# An antibody Fv on an Asgard zinc-finger domain

The surface covered by this antibody Fv is a patch of strands bordered by cysteine-bearing loops. It belongs to a transcription factor zinc-finger domain-containing protein from the Asgard group, and the sequence shown may be just one domain of it. The structures here are models, so every effect on binding drawn from them is a prediction, not a measurement.

Target: MSFKEIDIPSHVRSYQGYPQLIENEGCPRCNSLMLSVDIKSFKTGNLTFGATCSNCGLFFYVKEDERARKLIFEYEK

Starting design: VH: QVQLVQSGAEVKKPGASVKVSCKASGYNFTIYVINWVRQAPGQGLEWMGLIAPRVGTANYAQKLQGRVTMTTDTSTSTAYMELRSLRSDDTAVYYCARASDEDFEIYWGQGTLVTVSS VL: DIQMTQSPSSLSASVGDRVTITCKASQNIRNGLGWYQQKPGKAPKRLIYSASNLVSGVPSRFSGSGSGTEFTLTISNLQPEDFATYYCQQLYSRPYTFGQGTKLEIK

The two are predicted to dock like this:
Amino acid sequence: MSFKEIDIPSHVRSYQGYPQLIENEGCPRCNSLMLSVDIKSFKTGNLTFGATCSNCGLFFYVKEDERARKLIFEYEK
Amino acid sequence: QVQLVQSGAEVKKPGASVKVSCKASGYNFTIYVINWVRQAPGQGLEWMGLIAPRVGTANYAQKLQGRVTMTTDTSTSTAYMELRSLRSDDTAVYYCARASDEDFEIYWGQGTLVTVSS
Amino acid sequence: DIQMTQSPSSLSASVGDRVTITCKASQNIRNGLGWYQQKPGKAPKRLIYSASNLVSGVPSRFSGSGSGTEFTLTISNLQPEDFATYYCQQLYSRPYTFGQGTKLEIK
């Protein structure tokens, strides 16, 4: 299991802006920007997105770390 | 070596259902999406949908919504596509396929002919 | 849904020719386009990914170009084994639609 973090910019104040941040970062395995992002869970303190790369077929999770203001990409290489 | 092996050809009557299997080998089944694509005789390719094996989440082409179910069994590395309420225009070769980040090829199953006739 | 329109639907050419196949998307798909070759009785084979990048092992006489809404596949120095049907597919947003195909016949 591999992890990658990106910062949530201060101007992004709701989770509705997170799909665009994820798409702009791109696929962590092949760097393609061709990602489809869907919300998977909003359980309290555990906001999670699923992402698929149409270029290489990778499926991965992106989780919010609300305290750190980070999005954490969780994937297998 | 990445390999997708599909179940054999089927002949069905209108109104029946068909379930095509796609057994994967040679890679970690859970980290690649499986796409399903069909091709009617003499016609072009039609994307049907996809499934992410780890979570079992599928997305379908709108025209097939309500008639198709895609599932996986990760313990056997097998994907399934079930099409219900078959019509004669569902006659096609059905393919499963996986993309690759190593060579950027698409790995296809050998195809499964489903013939729907009265 | 994003519609993909190929042209021409079919063409005939001679060995050694240069041919061009065009694909038009109904909306901007950036570079999210693949090109595929399919021979009778076989599954398709991906030739080009991300609009212009050759898949490993594909002969360099194949090239792709374009971005946004208009894309081309060019085959230079046409060979007998290039007789096939060619498809584009957009990979930008679901459903990942294909073009209707272009049949290339060798004279």

Numbering runs sequentially along each chain and follows no antibody scheme. At the start, the heavy chain lies across target R29, C30 and C56 and continues over G57, F59 and Y61. The light chain meets target M34, S36, D38, S54 and N55. Each mutant is built on, and compared with, the best design so far, called the template.

## The heavy-chain loops and the C56 region

Heavy-chain D101→A, in CDR-H3, is predicted to be strongly advantageous. The aspartate lies against target R29 and C56 and forms a salt bridge with R29. Alanine gives up the bridge but still touches both residues. Elsewhere, heavy-chain Y32 gains contact with target L58, and heavy-chain T57 loses its hydrogen bond to target K40. Shedding water from a carboxylate may cost more here than the salt bridge repays. This mutant becomes the template.

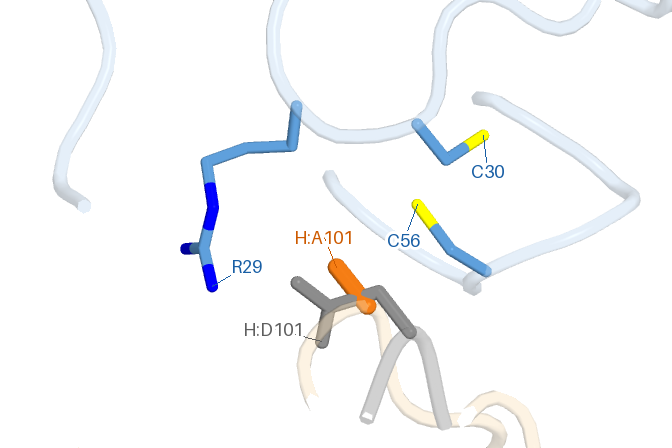
Heavy-chain D101→A beside target R29, C30 and C56, with the old side chain gray, the new one orange and target residues blue. These views use one predicted model apiece and draw its polar contacts as dashes; the text counts only contacts that most of the models share.

Combining heavy-chain I31→R, in CDR-H1, with heavy-chain A101→P is predicted to be severely damaging. In the template, I31 touches target L58 and E76 and makes a backbone hydrogen bond with F59, while A101 meets target R29 and C56. The mutant cannot be placed reliably on the target. Either the long charged arginine or the rigid proline could be responsible.

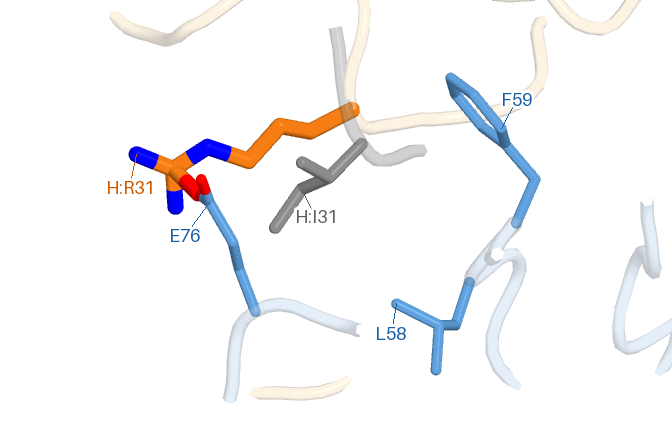
Heavy-chain I31→R near target L58, F59 and E76.

On its own, heavy-chain A99→P in CDR-H3 is predicted to be damaging. Proline keeps alanine's contact with target C56 and adds G57, and the bond from heavy-chain T57 to target K40 returns. These gains do not explain the result, though proline's ring may constrain the loop unfavorably.

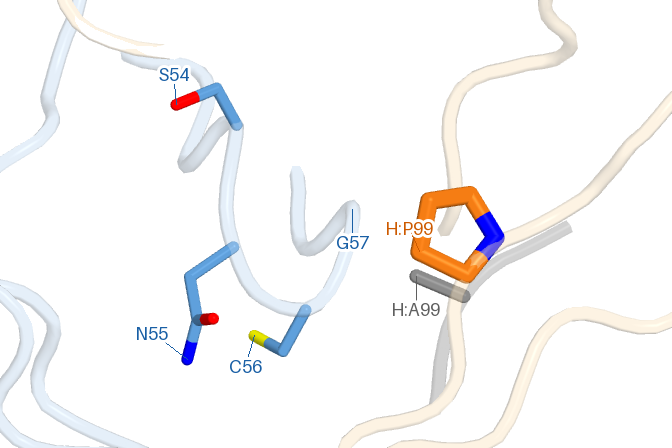
Heavy-chain A99→P with target S54, N55, C56 and G57.

The next mutant pairs heavy-chain S100→W with light-chain L91→N and is predicted to be damaging. In CDR-H3, S100 makes a backbone hydrogen bond with target C56, whereas tryptophan only grazes that residue. In CDR-L3, asparagine keeps leucine's contact and backbone bond with target S54 and adds further hydrogen bonds to it. Lost backbone pairing may outweigh these additions, but the two effects cannot be separated.

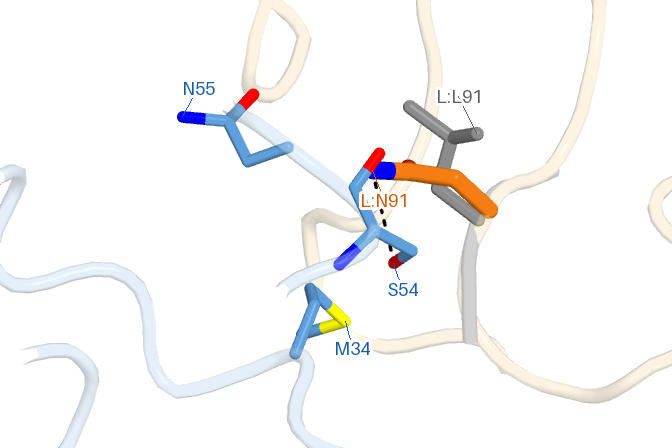
Light-chain L91→N with target M34, S54 and N55.

## From the M34 edge to the cysteines and back

Light-chain Y92→D, in CDR-L3, is predicted to be advantageous. Both side chains rest against target M34, so the aromatic ring appears unnecessary there. Heavy-chain T57 regains its bond to target K40, but that also happens in the previous two mutants, so the contacts leave the gain unexplained. The template now carries heavy-chain A101 and light-chain D92.

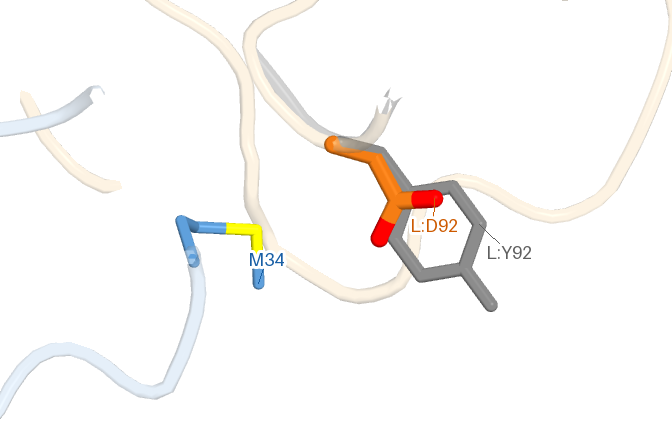
Light-chain Y92→D next to target M34.

Repeated on this new template, heavy-chain A99→P is again predicted to be damaging. Proline once more extends alanine's contact with target C56 to G57. This time heavy-chain S100 loses its backbone bond with target C56, and heavy-chain Y32 trades its contact with C56 for a hydrogen bond to target R29. The ring probably disturbs the fit of the surrounding residues.

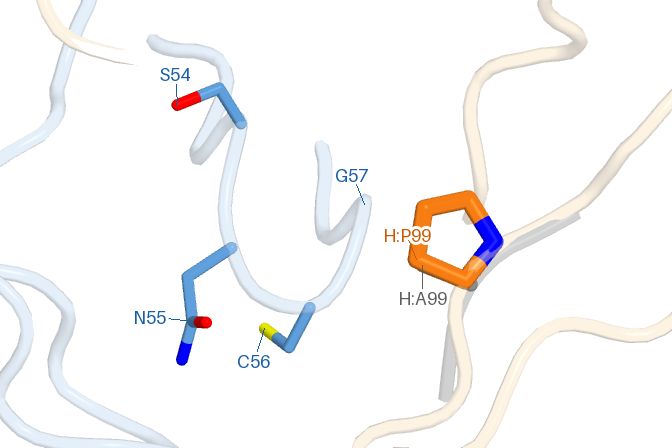
Heavy-chain A99→P beside target S54, N55, C56 and G57.

Heavy-chain I31→A together with heavy-chain A99→P is also predicted to be damaging. Position 31 gives up its backbone bond with target F59 and its contact with E76, bonding through its backbone to target R29 instead. Proline again meets target C56 and G57, while heavy-chain Y32 shifts from target C56, G57 and L58 toward R29. CDR-H1 seems to slip out of place. Since the proline is unfavorable alone, this says little about the alanine.

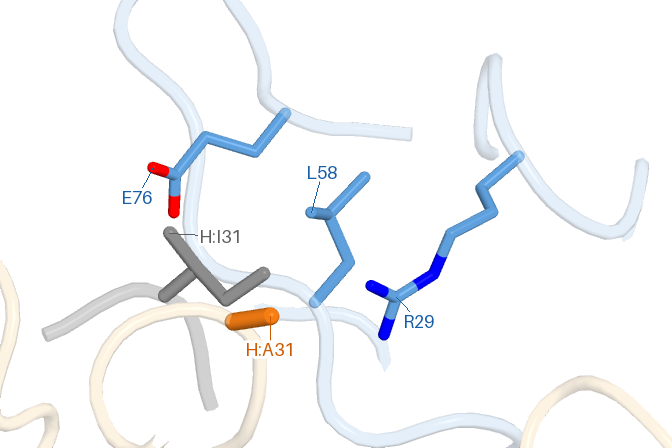
Heavy-chain I31→A with target R29, L58 and E76.

Adding a hydroxyl through heavy-chain A101→S is predicted to be damaging. Serine retains alanine's contacts with target R29 and C56 and forms a hydrogen bond to R29. Heavy-chain Y32 also bonds to target R29 and leaves C56. As with the original aspartate, a polar group that engages the arginine fares worse than a methyl group, suggesting that this spot prefers a nonpolar occupant.

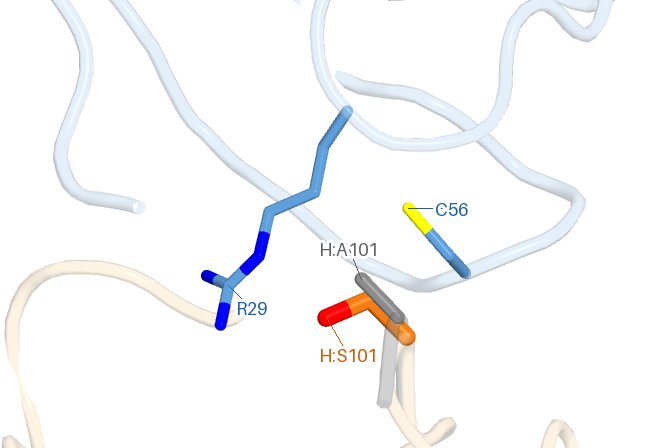
Heavy-chain A101→S between target R29 and C56.

In CDR-L1, the pair of light-chain I29→S and R30→I is predicted to be highly damaging. The template's R30 lies against target M34, which I29 just brushes, and neither replacement keeps a lasting hold on the target. New hydrogen bonds from heavy-chain Y32 to target R29 and from light-chain R94 to target T52 do not compensate. The loop may need arginine's reach, isoleucine's internal support, or both.

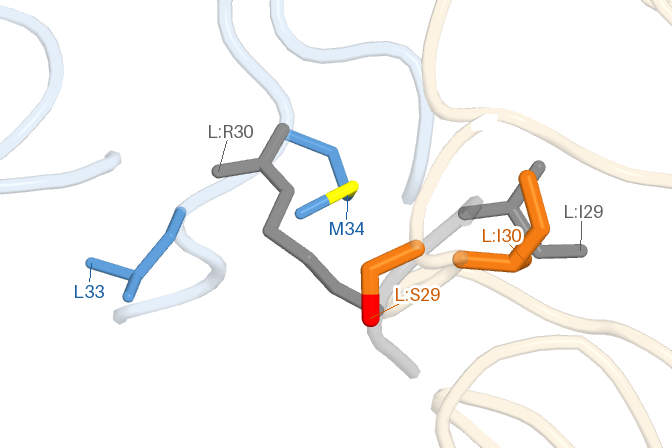
Light-chain I29→S and R30→I near target L33 and M34.

Removing the ring at heavy-chain F104→G is predicted to be severely damaging. This CDR-H3 phenylalanine covers target C30, whereas glycine makes no consistent contact, and the backbone bond between heavy-chain S100 and target C56 disappears too. The ring likely both shields the cysteine and steadies the loop.

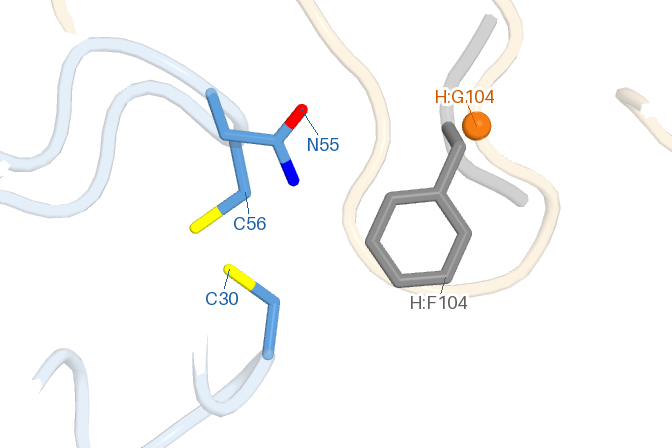
Heavy-chain F104→G with target C30, N55 and C56.

A single substitution in CDR-L1, light-chain R30→G, is predicted to be very damaging. Arginine lies along target M34, and with glycine in its place the model finds no dependable binding arrangement. The arginine's long hydrocarbon stem may suit methionine, and glycine may also loosen the loop. Changing this position alone is enough for a large predicted loss.

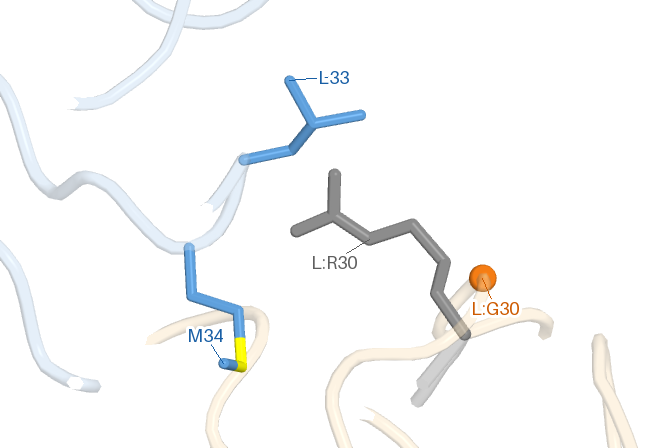
Light-chain R30→G beside target L33 and M34.

Nearby, light-chain G32→W is predicted to be strongly damaging as well. Glycine sits at the very limit of contact with target M34, and the tryptophan mutant yields no trustworthy complex. There is probably too little room for an indole ring, although no reliable structure is available to show a clash.

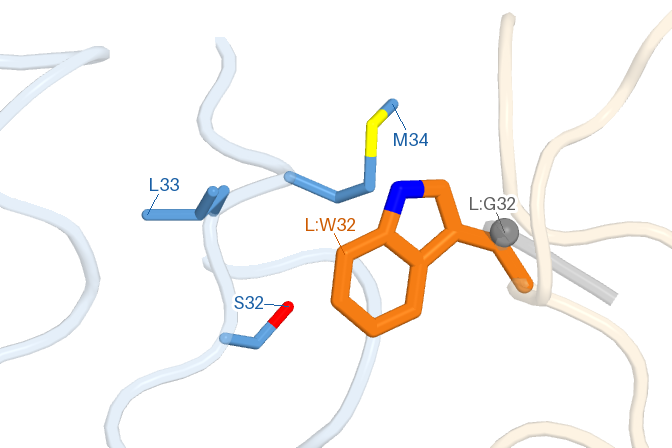
Light-chain G32→W with target S32, L33 and M34.

## The strand face and the light-chain rim

Heavy-chain I31→A combined with heavy-chain R54→A, in CDR-H2, is predicted to be advantageous. This time A31 preserves isoleucine's backbone bond with target F59 and its contact with E76. R54 touches target F59 and Y61 and forms a salt bridge with E76, while A54 keeps only F59. Heavy-chain N28 settles against target E76, and light-chain R94 exchanges its salt bridge with target D38 for a hydrogen bond to T52. Smaller side chains may let the loops seat more easily, but neither substitution can be credited alone. Both enter the template.

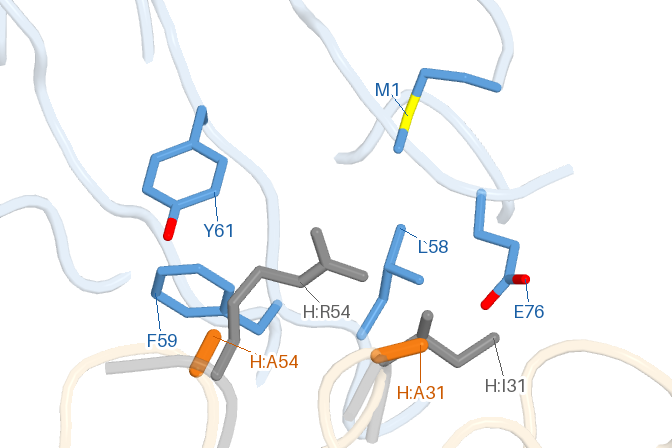
Heavy-chain I31→A and R54→A with target M1, L58, F59, Y61 and E76.

Light-chain R94→T, in CDR-L3, is predicted to be tolerated, with essentially no change. The shorter threonine loses arginine's hydrogen bond to target T52 and finds no stable partner, and light-chain Y96 loses its bond to target S36. These polar links seem to contribute little overall. With nothing gained, the template keeps arginine.

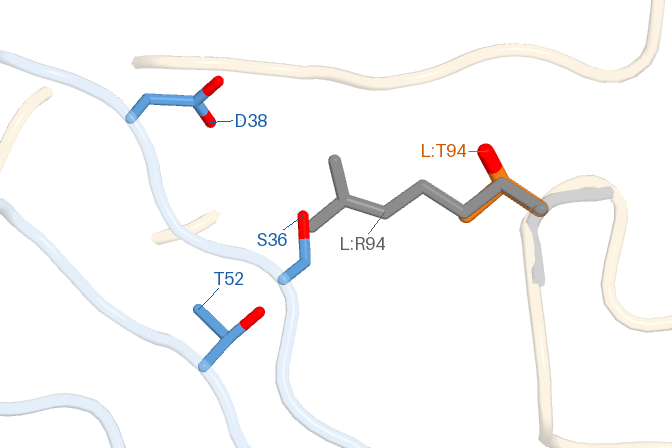
Light-chain R94→T near target S36, D38 and T52.

The framework substitution light-chain Y49→W is likewise predicted to be tolerated, neither helping nor hurting. Tyrosine only skims target N55, and tryptophan skims both N55 and C30. The position appears peripheral enough to accept either ring. Tyrosine stays.

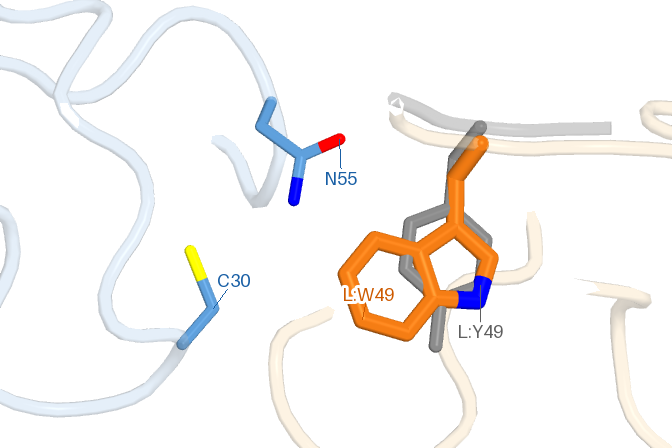
Light-chain Y49→W beside target C30 and N55.

## Around target C56 and G57

Back in CDR-H1, heavy-chain Y32→H is predicted to be damaging. Tyrosine spans target G57 and L58. Histidine keeps G57 and gains a hydrogen bond to the backbone of target C56, but no longer meets L58, and heavy-chain T57 loses its bond to target K40. The smaller, more polar ring probably covers this surface less well.

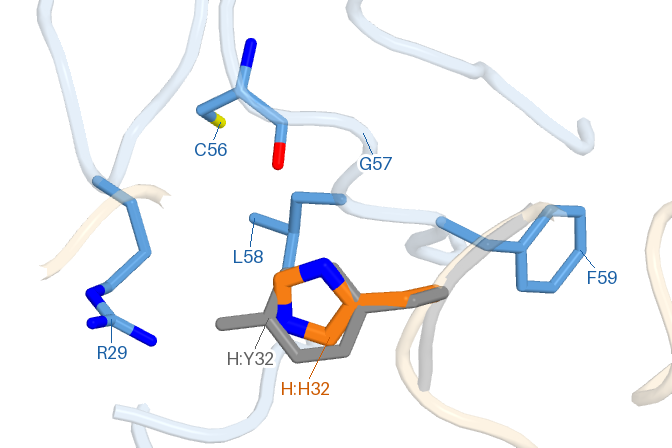
Heavy-chain Y32→H with target R29, C56, G57, L58 and F59.

For heavy-chain A101→W, the effect is predicted to be severely damaging. Alanine touches target R29 and C56, but tryptophan retains only R29, and heavy-chain S100 loses its backbone bond with C56. Heavy-chain F104 now meets target N55, and light-chain R94 swings from target T52 back to D38. The bulk seems to push CDR-H3 off the cysteine, so this position apparently needs to be small as well as nonpolar.

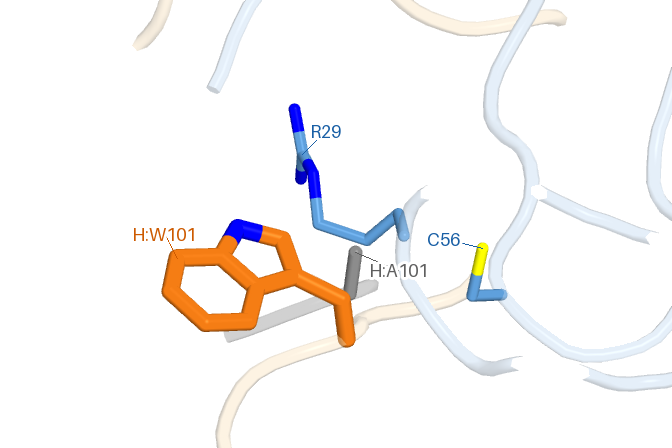
Heavy-chain A101→W next to target R29 and C56.

Heavy-chain Y32→L with light-chain S50→G, in CDR-L2, is predicted to be highly damaging. Leucine keeps tyrosine's contacts with target G57 and L58, while glycine loses serine's faint contact with target N55. Heavy-chain S100 loses its backbone bond with target C56, heavy-chain N28 no longer rests on target E76, and light-chain R94 releases target T52. The disturbance spreads across both chains and cannot be assigned to either substitution.

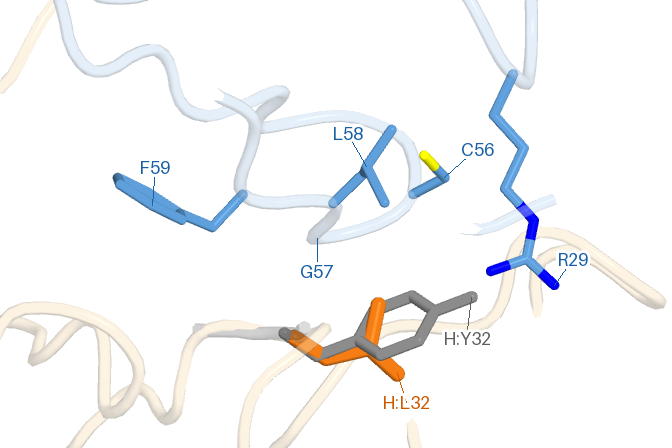
Heavy-chain Y32→L with target R29, C56, G57, L58 and F59.

## The design and its target

The best design carries heavy-chain I31→A, R54→A and D101→A with light-chain Y92→D. It is predicted to be strongly advantageous relative to the start, and its interface is modeled with confidence.

Final design: VH: QVQLVQSGAEVKKPGASVKVSCKASGYNFTAYVINWVRQAPGQGLEWMGLIAPAVGTANYAQKLQGRVTMTTDTSTSTAYMELRSLRSDDTAVYYCARASAEDFEIYWGQGTLVTVSS VL: DIQMTQSPSSLSASVGDRVTITCKASQNIRNGLGWYQQKPGKAPKRLIYSASNLVSGVPSRFSGSGSGTEFTLTISNLQPEDFATYYCQQLDSRPYTFGQGTKLEIK

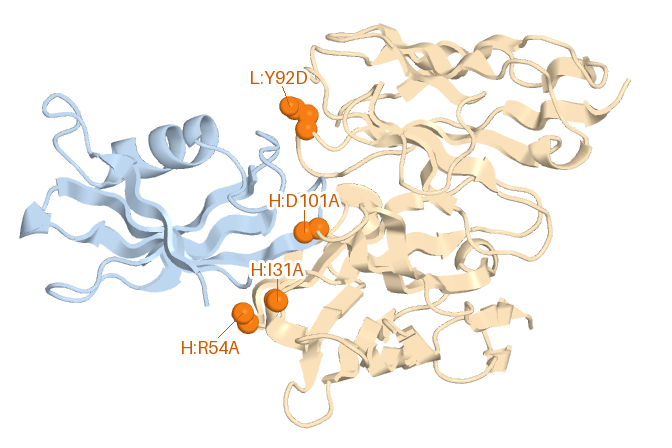
The whole final complex, with the target pale blue, the binder pale orange and side chains that differ from the start as orange spheres.

The predictions favor a close fit around target C30 and C56. That means alanine at heavy-chain 99 and 101, the phenylalanine ring at heavy-chain 104, and an intact backbone bond from heavy-chain S100 to target C56.

Along target G57, L58 and F59, they favor tyrosine at heavy-chain 32 and the pair of alanines at heavy-chain 31 and 54. Heavy-chain A31 and V33 bond backbone to backbone with this strand, although V33 is untested. At target M34, they favor the long side chain of light-chain R30, glycine at light-chain 32, and aspartate over tyrosine at light-chain 92. Light-chain 49 and 94 offer some freedom.

The models argue against proline at heavy-chain 99, polar or bulky groups at heavy-chain 101, tryptophan at light-chain 32, and stripping the side chain from heavy-chain 104 or light-chain 30. On this surface, they favor preserving shape and backbone pairing over adding side-chain hydrogen bonds or salt bridges.